The target was bacterial pyridoxamine 5'-phosphate oxidase.

Target sequence: MGMMETLEERWNRHEGPAVFSTVDPDGTPNAIYVGELRLDAGRGFVIADHYFDKTRRNIDGGSRGSLLFIDGDGKAFQAKGSLSYHTEGPVFHEMKGWQNPKHPGNAAVVLEVEELYSGAEKLAGVS

Starting minibinder sequence: SPNLSPRQEFVATLVEILIAYSQYDGEPLSEEEKEGLSEEELEQRRRNRKHLASFIQTEMEQYQPYIEPEEEALLNRIIEALQQ

Predicted starting complex, target first:
Amino acid sequence: MGMMETLEERWNRHEGPAVFSTVDPDGTPNAIYVGELRLDAGRGFVIADHYFDKTRRNIDGGSRGSLLFIDGDGKAFQAKGSLSYHTEGPVFHEMKGWQNPKHPGNAAVVLEVEELYSGAEKLAGVS
Amino acid sequence: SPNLSPRQEFVATLVEILIAYSQYDGEPLSEEEKEGLSEEELEQRRRNRKHLASFIQTEMEQYQPYIEPEEEALLNRIIEALQQ
Repeated sequence: MGMMETLEERWNRHEGPAVFSTVDPDGTPNAIYVGELRLDAGRGFVIADHYFDKTRRNIDGGSRGSLLFIDGDGKAFQAKGSLSYHTEGPVFHEMKGWQNPKHPGNAAVVLEVEELYSGAEKLAGVS
Repeated sequence: SPNLSPRQEFVATLVEILIAYSQYDGEPLSEEEKEGLSEEELEQRRRNRKHLASFIQTEMEQYQPYIEPEEEALLNRIIEALQQ
């Protein structure tokens, strides 16, 4: 089974917010909760940037990302990959269509998923 | 969500606020840090603080009878921090 098929199966059953992690150039991590995001099979995770601060600066600095989530069976998963930041264009427009309009929706962040983990086990990925 | 009591609705709103507040992880910037940001970035930080504080205030007004004292105190501290 391919990585994206596995990720879709687990993400379709996720519960609660996810934890989104980035690093600054010194290697210092930053972690935030994200509650408005979608898995797009052609792109990876599309995450609404409502109030990012240090996380946005880390993305601007070239950080990779990690998204930690829990599925309905209580199993934790991490999706890791590269990040891009979008304030215009198709992915941004699509995000503005599904985000909660009570929040700013400043940008769409795309996490292109390169690796998938469950606990200590690497389930799939290109490294 | 069609059968949530008003207290349950407030608890869900409180979770949403805490998720949003986790994203705004900014401390007041030092003068050196401000020098490293564009005017647009500084304005975006100000808009984000104002937007989130306003959202919290509006939700507190809507759910006032269902908010516990400790929750109200927490939300007021968050608003105060956002308005610095």

All structures and binding effects described here were predicted by computation rather than measured.

The first mutant carried Gln23 to Asn and Arg45 to Gln, and the predicted effect on binding was unfavorable relative to the starting design, the initial reference. In binder helix 1, Asn23 still lay against target Ile32, Tyr51 and Phe52 but lost the hydrogen bonds to the backbone of target Tyr33 and Tyr51, probably because it was too short. In helix 3, Gln45 gave up the salt bridge to target Asp53. Either loss could have mattered.

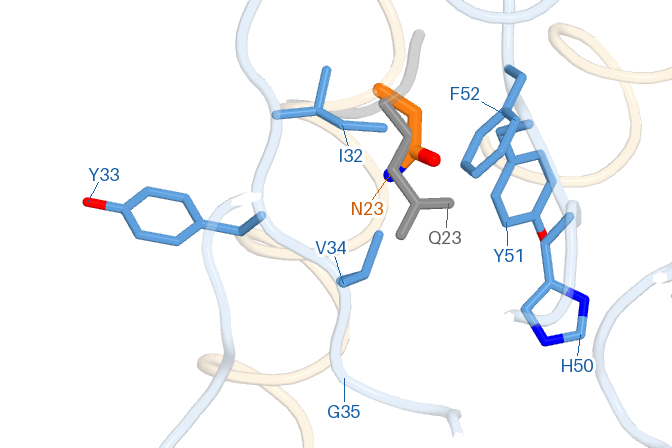
Gln23 to Asn, with the old side chain gray, the new one orange, and target residues including Ile32, Tyr33, Tyr51 and Phe52 blue. These views use one predicted model apiece and draw its polar contacts as dashes; the description keeps to bonds found in a majority of the models.

The binder carrying Ala20 to Gly and Leu52 to Ile was predicted to underperform the reference. Both original side chains rested on target Tyr51. Ile52 kept that contact with a differently branched shape, while Gly20 only grazed the residue. Poorer packing around the ring was a plausible cause.

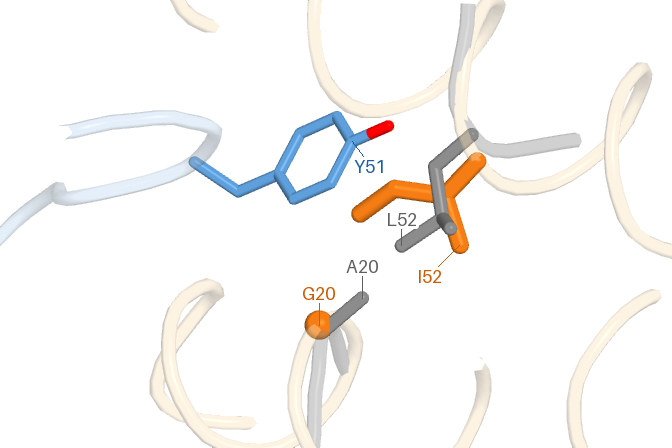
Leu52 to Ile and Ala20 to Gly beside target Tyr51.

For Glu16 to Tyr with Ala20 to Lys, the computed verdict was strongly detrimental. Glu16, in helix 1, had hydrogen-bonded to target Asn100 and His103, and Ala20 had sat against target Tyr51. The mutant could not be placed reliably on the target, so crowding by the larger side chains remained a conjecture.

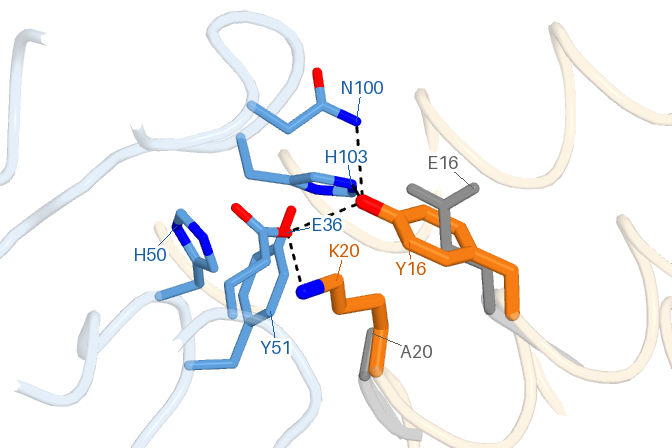
Ala20 to Lys and Glu16 to Tyr with target Tyr51, Asn100 and His103.

With Gln23 to His and Glu59 to Ser, the binder was expected to bind much more weakly than the reference. His23 reproduced the glutamine's contacts, whereas Ser59, in helix 3, lost the salt bridge to target Lys102. Binder Asp25 also lost its hydrogen bonds to target Asn30 and the Lys54 backbone. The missing charge pair was a likely contributor, although histidine may have disturbed the neighboring loop.

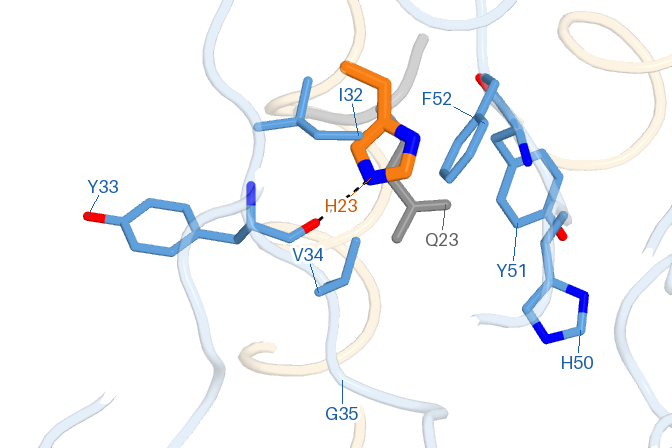
Gln23 to His among target Ile32, Tyr33, Tyr51 and Phe52.

Leu37 to Arg with Gln44 to Leu gave a binder modelled as tighter, and it became the reference. Both original residues had scarcely reached the target. From a binder loop, Arg37 formed a salt bridge with target Asp53 and lay along target Arg57, despite the positive charges there and on target Arg56. Leu44, in helix 3, settled against target Arg56. Binder Glu41 gained a salt bridge to target Arg57, and binder Asp25 traded its hydrogen bonds for a salt bridge to target Lys54. Fuller coverage of this charged patch probably helped.

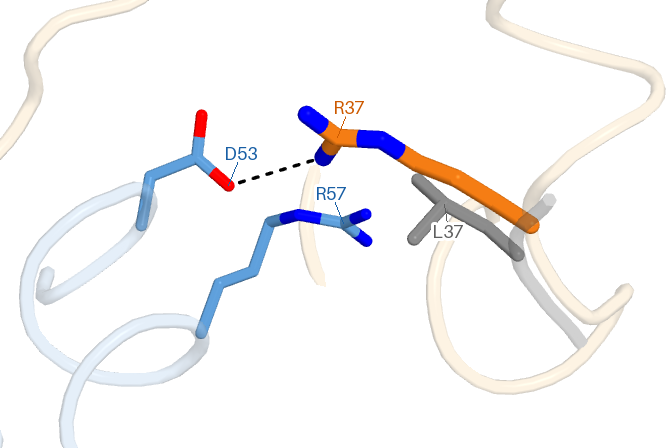
Leu37 to Arg near target Asp53 and Arg57.

The predicted effect of Gln23 to Asn, Asp25 to Met and Arg45 to Ile was highly unfavorable. Asn23 again failed to bond to the target backbone. Met25 made no lasting contact where aspartate had paired with target Lys54, and Ile45 touched target Asp53 without complementing its charge. Hydrophobic side chains appeared to be poor substitutes along this polar edge.

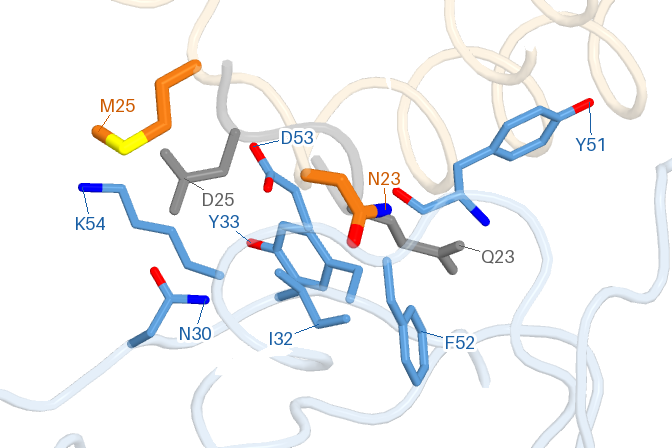
Gln23 to Asn and Asp25 to Met with target Tyr33, Tyr51, Asp53 and Lys54.

A mutant carrying Tyr24 to Glu, Glu41 to Val and Glu59 to Tyr was predicted to fall far short of the reference. Glu24 made fuller contact with target Tyr51 than tyrosine had, but brought a negative charge close to target Asp53. Val41 lost the salt bridges to target Arg56 and Arg57, and Tyr59 lost that to target Lys102. Each edit could have worsened the charge match.

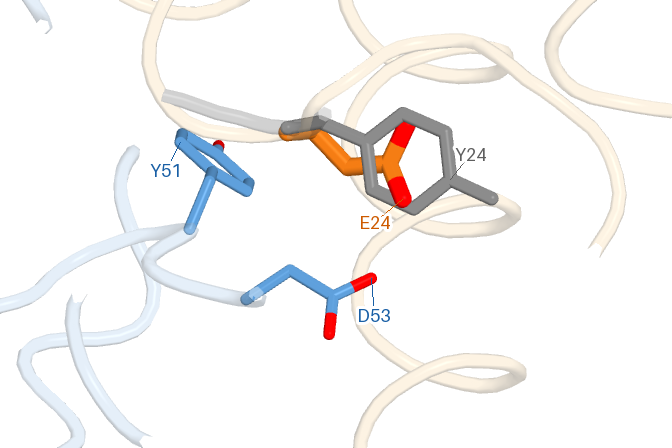
Tyr24 to Glu beside target Tyr51 and Asp53.

The computed verdict on Glu16 to Asp, Gln23 to Glu and Asn48 to Tyr was detrimental. Asp16 kept its hydrogen bonds, and Tyr48, in helix 3, retained contact with target Tyr51 and Asn106. Glu23, which lacks glutamine's amide donor, bonded to the backbone of target His50 instead of Tyr33 and sat near the like charge of target Asp49. Binder Ile19 and Ser22 also lost contacts around target Tyr33, suggesting a less well seated helix 1.

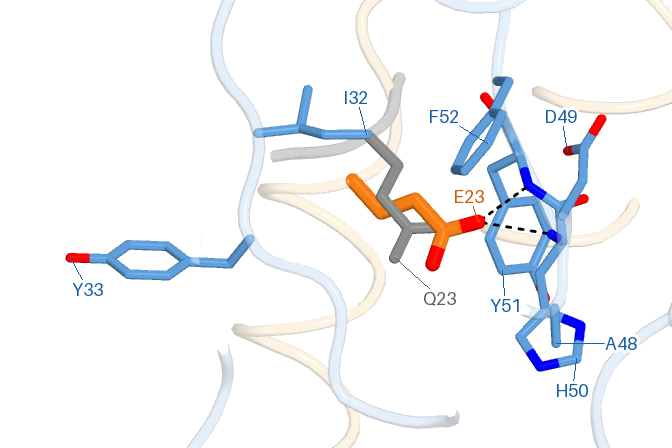
Gln23 to Glu with target Tyr33, Asp49, His50 and Tyr51.

With Ala20 to Leu, Arg45 to Lys and His51 to Leu, binding was expected to be weaker than that of the reference. Leu20 added contacts with target His50 and His103, and Lys45 preserved the salt bridge to target Asp53. Binder Leu51, in helix 3, touched only target Pro104, whereas histidine had also met target Tyr51 and His103 and bonded to the Lys102 backbone. That loss offered the simplest explanation, although it was not isolated.

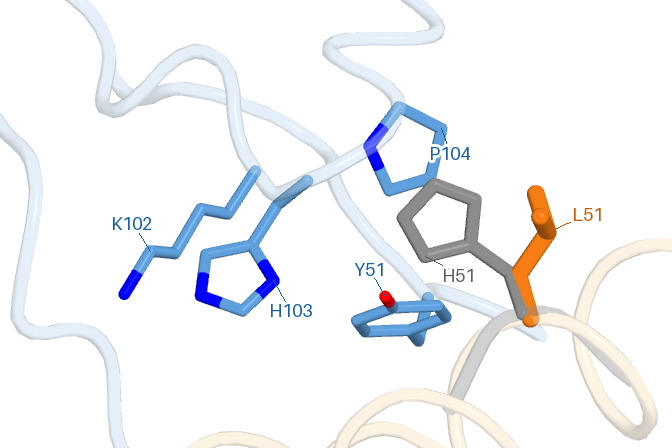
Binder His51 to Leu near target Tyr51, Lys102, His103 and Pro104.

Leu52 to Val with Glu59 to Gln produced a binder modelled as far looser than the reference. The smaller Val52 still contacted target Tyr51, but neutral Gln59 merely brushed target Lys102. Binder Asp25 also exchanged its salt bridge for hydrogen bonds. The result again suggested a need for negative charge at position 59, with a possible added cost from shortening Leu52.

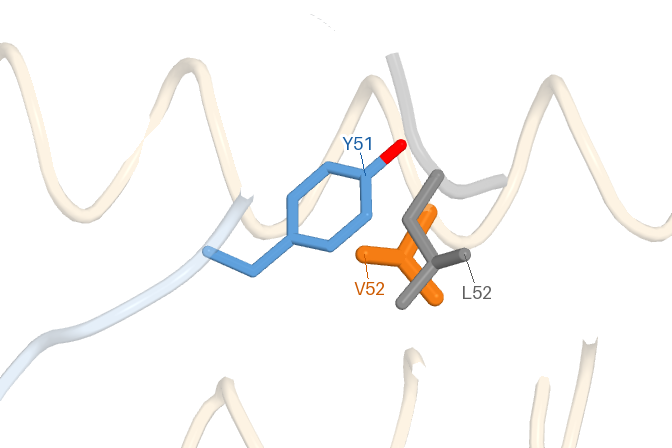
Leu52 to Val beside target Tyr51.

Ile19 to Ala, Asp25 to Glu and Arg45 to Asn together had an unfavorable predicted effect. In helix 1, Ile19 had spanned target Pro17, Tyr33 and Val34, of which alanine reached only Tyr33. Glu25 hydrogen-bonded to target Asn30 and the Lys54 backbone but lost the salt bridge and approached the like charge of target Asp53. Asn45 held target Asp53 by a hydrogen bond in place of a charge pair. Reduced hydrophobic contact and the lost salt bridges were both plausible causes.

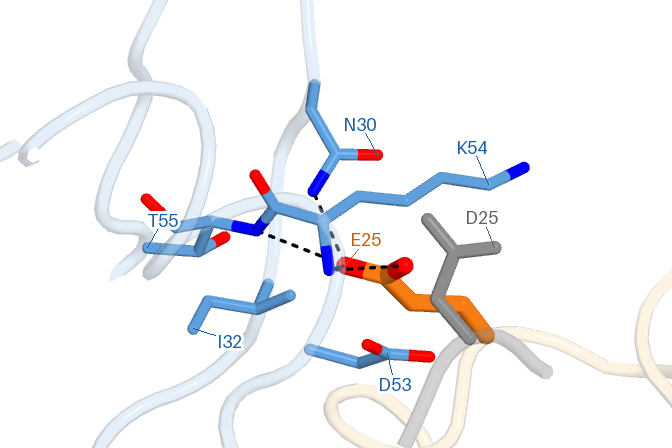
Asp25 to Glu near target Asn30, Asp53 and Lys54.

The mutant with Asn48 to Arg and Glu59 to Arg was predicted to trail the reference by a wide margin. Arg48 traded the hydrogen bond to target Asn106 for one to the target Phe52 backbone and a salt bridge to target Asp49, while approaching target Arg56. Arg59 placed a positive charge against target Lys102, formerly a salt-bridge partner. Repulsion probably outweighed the new contacts.

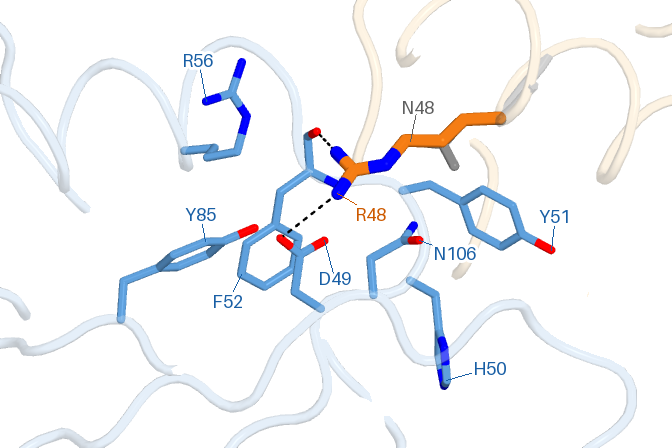
Asn48 to Arg among target Asp49, Phe52, Arg56 and Asn106.

For Glu16 to Asp, Ala20 to Gly and Phe55 to Tyr, the computed verdict was beneficial, and this mutant became the reference. Asp16 kept its hydrogen bond to target His103 but not to Asn100, Gly20 largely withdrew from target Tyr51, and Tyr55, in helix 3, lay on target Lys102 and His103 as phenylalanine had. Binder Ile19 newly reached target Gly35, and binder Asp25 swapped its salt bridge for hydrogen bonds to target Asn30 and the Lys54 backbone. These contacts did not clearly explain the gain. Asp16 and Gly20 had each appeared in a poorer mutant, so either Tyr55 or the combination may have been responsible.

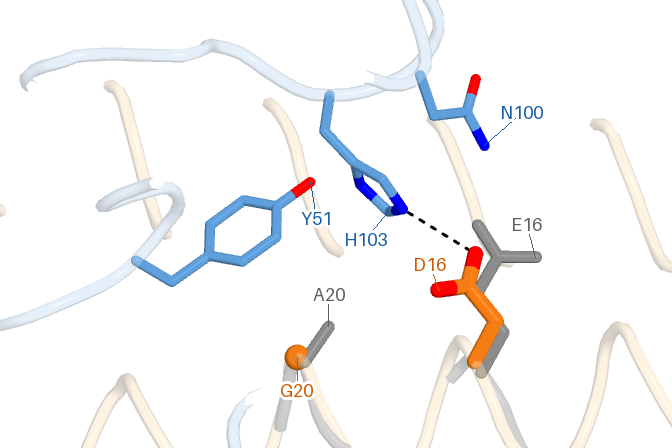
Glu16 to Asp and Ala20 to Gly with target Tyr51, Asn100 and His103.

With Gly20 to Val, Gln23 to Phe and His51 to Met, the binder was expected to bind much more weakly than the reference. Phe23 kept none of the glutamine's packing or backbone hydrogen bonds, and Val20 only skimmed target Pro17 and the stretch from Tyr33 to Gly35. Binder Met51 retained contact with target Pro104 alone. The binder sat differently on the target, and its Asp16 and Ile19 also lost contacts. The added bulk on helix 1 may have been incompatible with the earlier fit.

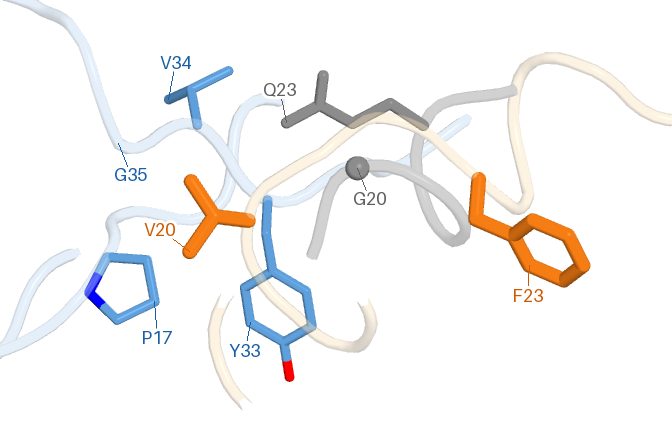
Gln23 to Phe and Gly20 to Val near target Pro17, Tyr33, Val34 and Gly35, with the old binder overlaid on the new pose.

Asp25 to Gly with Glu41 to Met gave a binder modelled as looser than the reference. Without a side chain, loop residue 25 lost its hydrogen bonds to target Asn30 and the Lys54 backbone. Met41 lay along target Arg57 but could not pair with its charge, and binder Leu44 came away from target Arg56. A new hydrogen bond from the backbone of binder Gly36 to target Arg57 apparently did not make up for these losses.

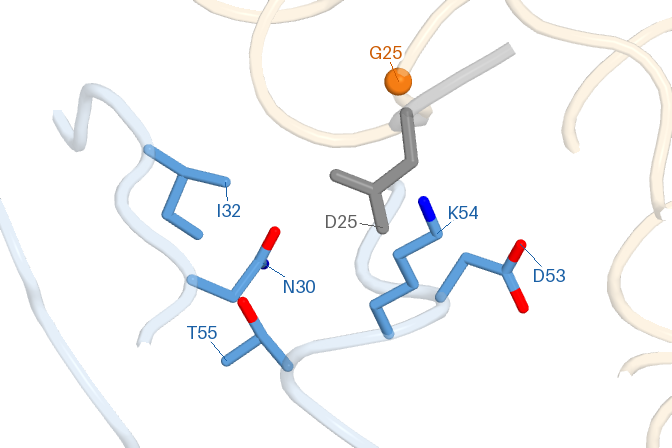
Asp25 to Gly near target Asn30, Asp53 and Lys54.

The predicted effect of Ile19 to Leu, Gln23 to Ala and Asn48 to His was strongly unfavorable. Leu19 reached only target Pro17, and Ala23 was too small to fill the glutamine's site and had no side-chain group to bond to the target backbone. His48 preserved the contacts with target Tyr51 and Asn106. Binder Ser22 and Tyr24 also lost hydrogen bonds to the backbone of target Tyr33 and Tyr51, respectively, which pointed to the helix 1 edits as the likelier cause.

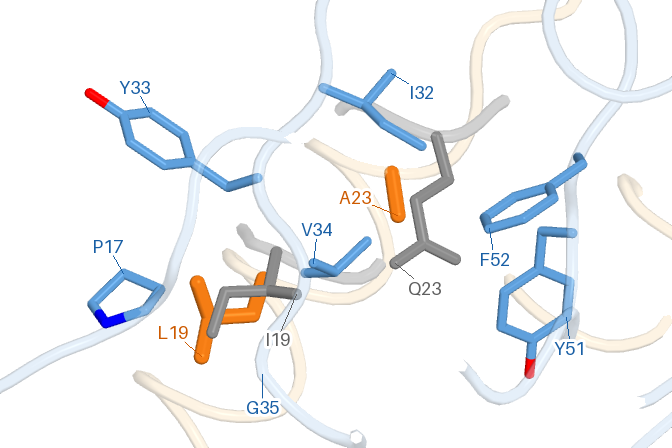
Gln23 to Ala and Ile19 to Leu with target Pro17, Ile32, Tyr33, Tyr51 and Phe52.

The binder carrying Arg37 to Leu and Glu41 to Asp was predicted to roughly match the reference, which was retained. The restored Leu37 still rested on target Arg57, giving up both the salt bridge to target Asp53 and the repulsion from Arg57. Asp41 paired with target Arg56 instead of Arg57. These changes may have offset one another. Arg37 thus seemed dispensable in this setting, raising the possibility that Leu44 had supplied much of their earlier joint gain.

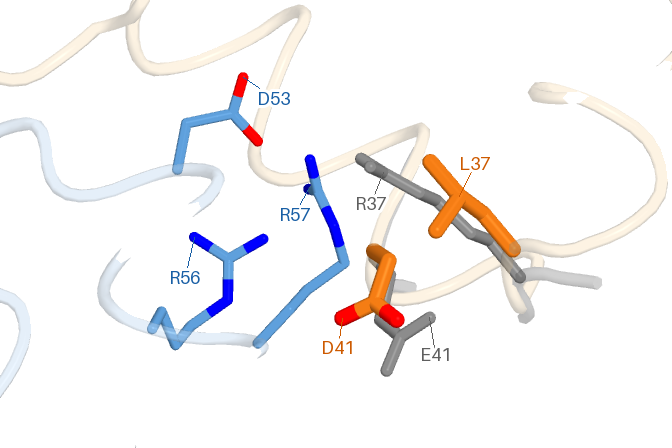
Glu41 to Asp and Arg37 to Leu near target Asp53, Arg56 and Arg57.

The computed verdict on Ile19 to Leu with Asp25 to Asn was detrimental. Leu19 touched target Pro17 and Tyr33 but no longer Val34 or Gly35. Neutral Asn25 made no persistent contact where aspartate had engaged target Asn30 and Lys54. Both edits conserved size, so side-chain branching at position 19, charge at position 25, or both appeared to matter.

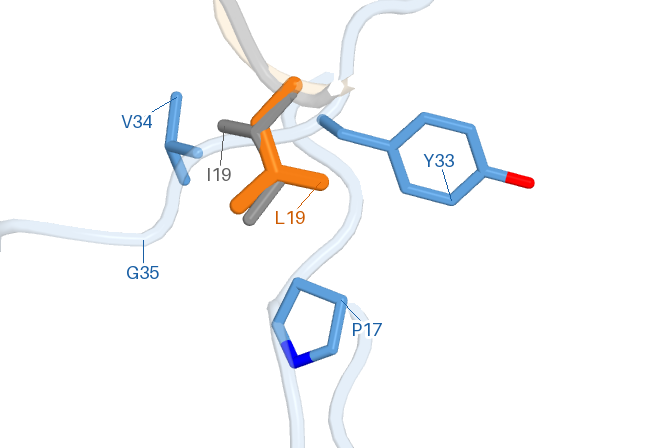
Ile19 to Leu among target Pro17, Tyr33, Val34 and Gly35.

With Arg37 to Lys and Tyr55 to Trp, binding was expected to be far weaker than that of the reference. Lys37 lost the salt bridge to target Asp53 and the packing against target Arg57 while remaining near the latter's positive charge. Trp55 still lay on target Lys102 and His103, but binder Asp16 lost its hydrogen bond to that histidine and binder Ile19 left target Gly35. The larger ring may have displaced helix 1, and the unpaired lysine may have added a penalty.

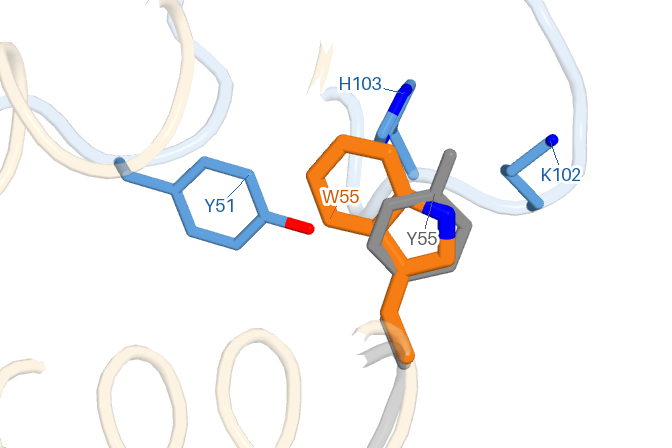
Tyr55 to Trp beside target Tyr51, Lys102 and His103.

The best design overall carried Glu16 to Asp, Ala20 to Gly, Leu37 to Arg, Gln44 to Leu and Phe55 to Tyr. It was predicted to bind better than the starting design, and its interface was modelled with confidence.

Final minibinder sequence: SPNLSPRQEFVATLVDILIGYSQYDGEPLSEEEKEGRSEEELELRRRNRKHLASYIQTEMEQYQPYIEPEEEALLNRIIEALQQ

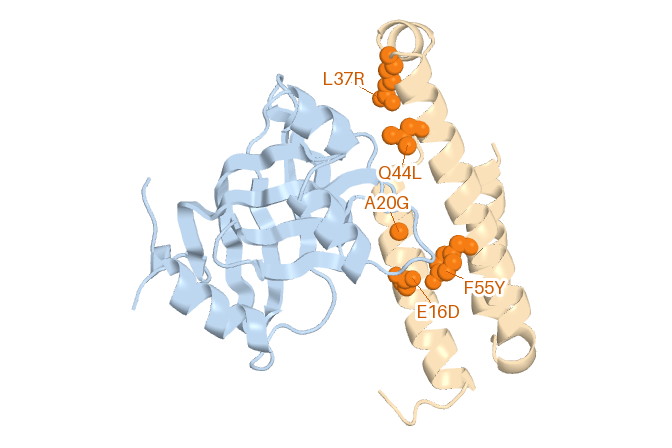
The final complex, with the target pale blue, the binder pale orange, and the side chains that differ from the start as orange spheres.

Taken together, the predictions favored a binder whose helix 1 sat closely against target Tyr33 and Tyr51, although every mutant combined edits and the role of each position was therefore inferred. Binder Gln23 appeared central, packing against target Ile32, Tyr51 and Phe52 while bonding to the target backbone, and every mutant that replaced it fared worse. Around it, the preferred binder residues were isoleucine at 19, a very small residue at 20, an acid at 16 facing target His103, and aspartate at 25 facing target Asn30 and Lys54.

On helix 3, the predictions favored Asn48 and Leu52 against target Tyr51, with His51 and a single aromatic ring at 55 against the target loop from Lys102 to Pro104. They also favored complementary charges: Glu59 opposite target Lys102, a basic residue at 45 opposite target Asp53, and an acid at 41 opposite target Arg56 or Arg57. Leucine at 44 suited target Arg56, and position 37 accepted arginine or, alongside Asp41, leucine. The changes to avoid were loss of the acid at 59, which always accompanied a large predicted drop in binding, replacement of Gln23, bulky residues at 16 and 20, reshaping of Ile19 or Leu52, and possibly tryptophan at 55.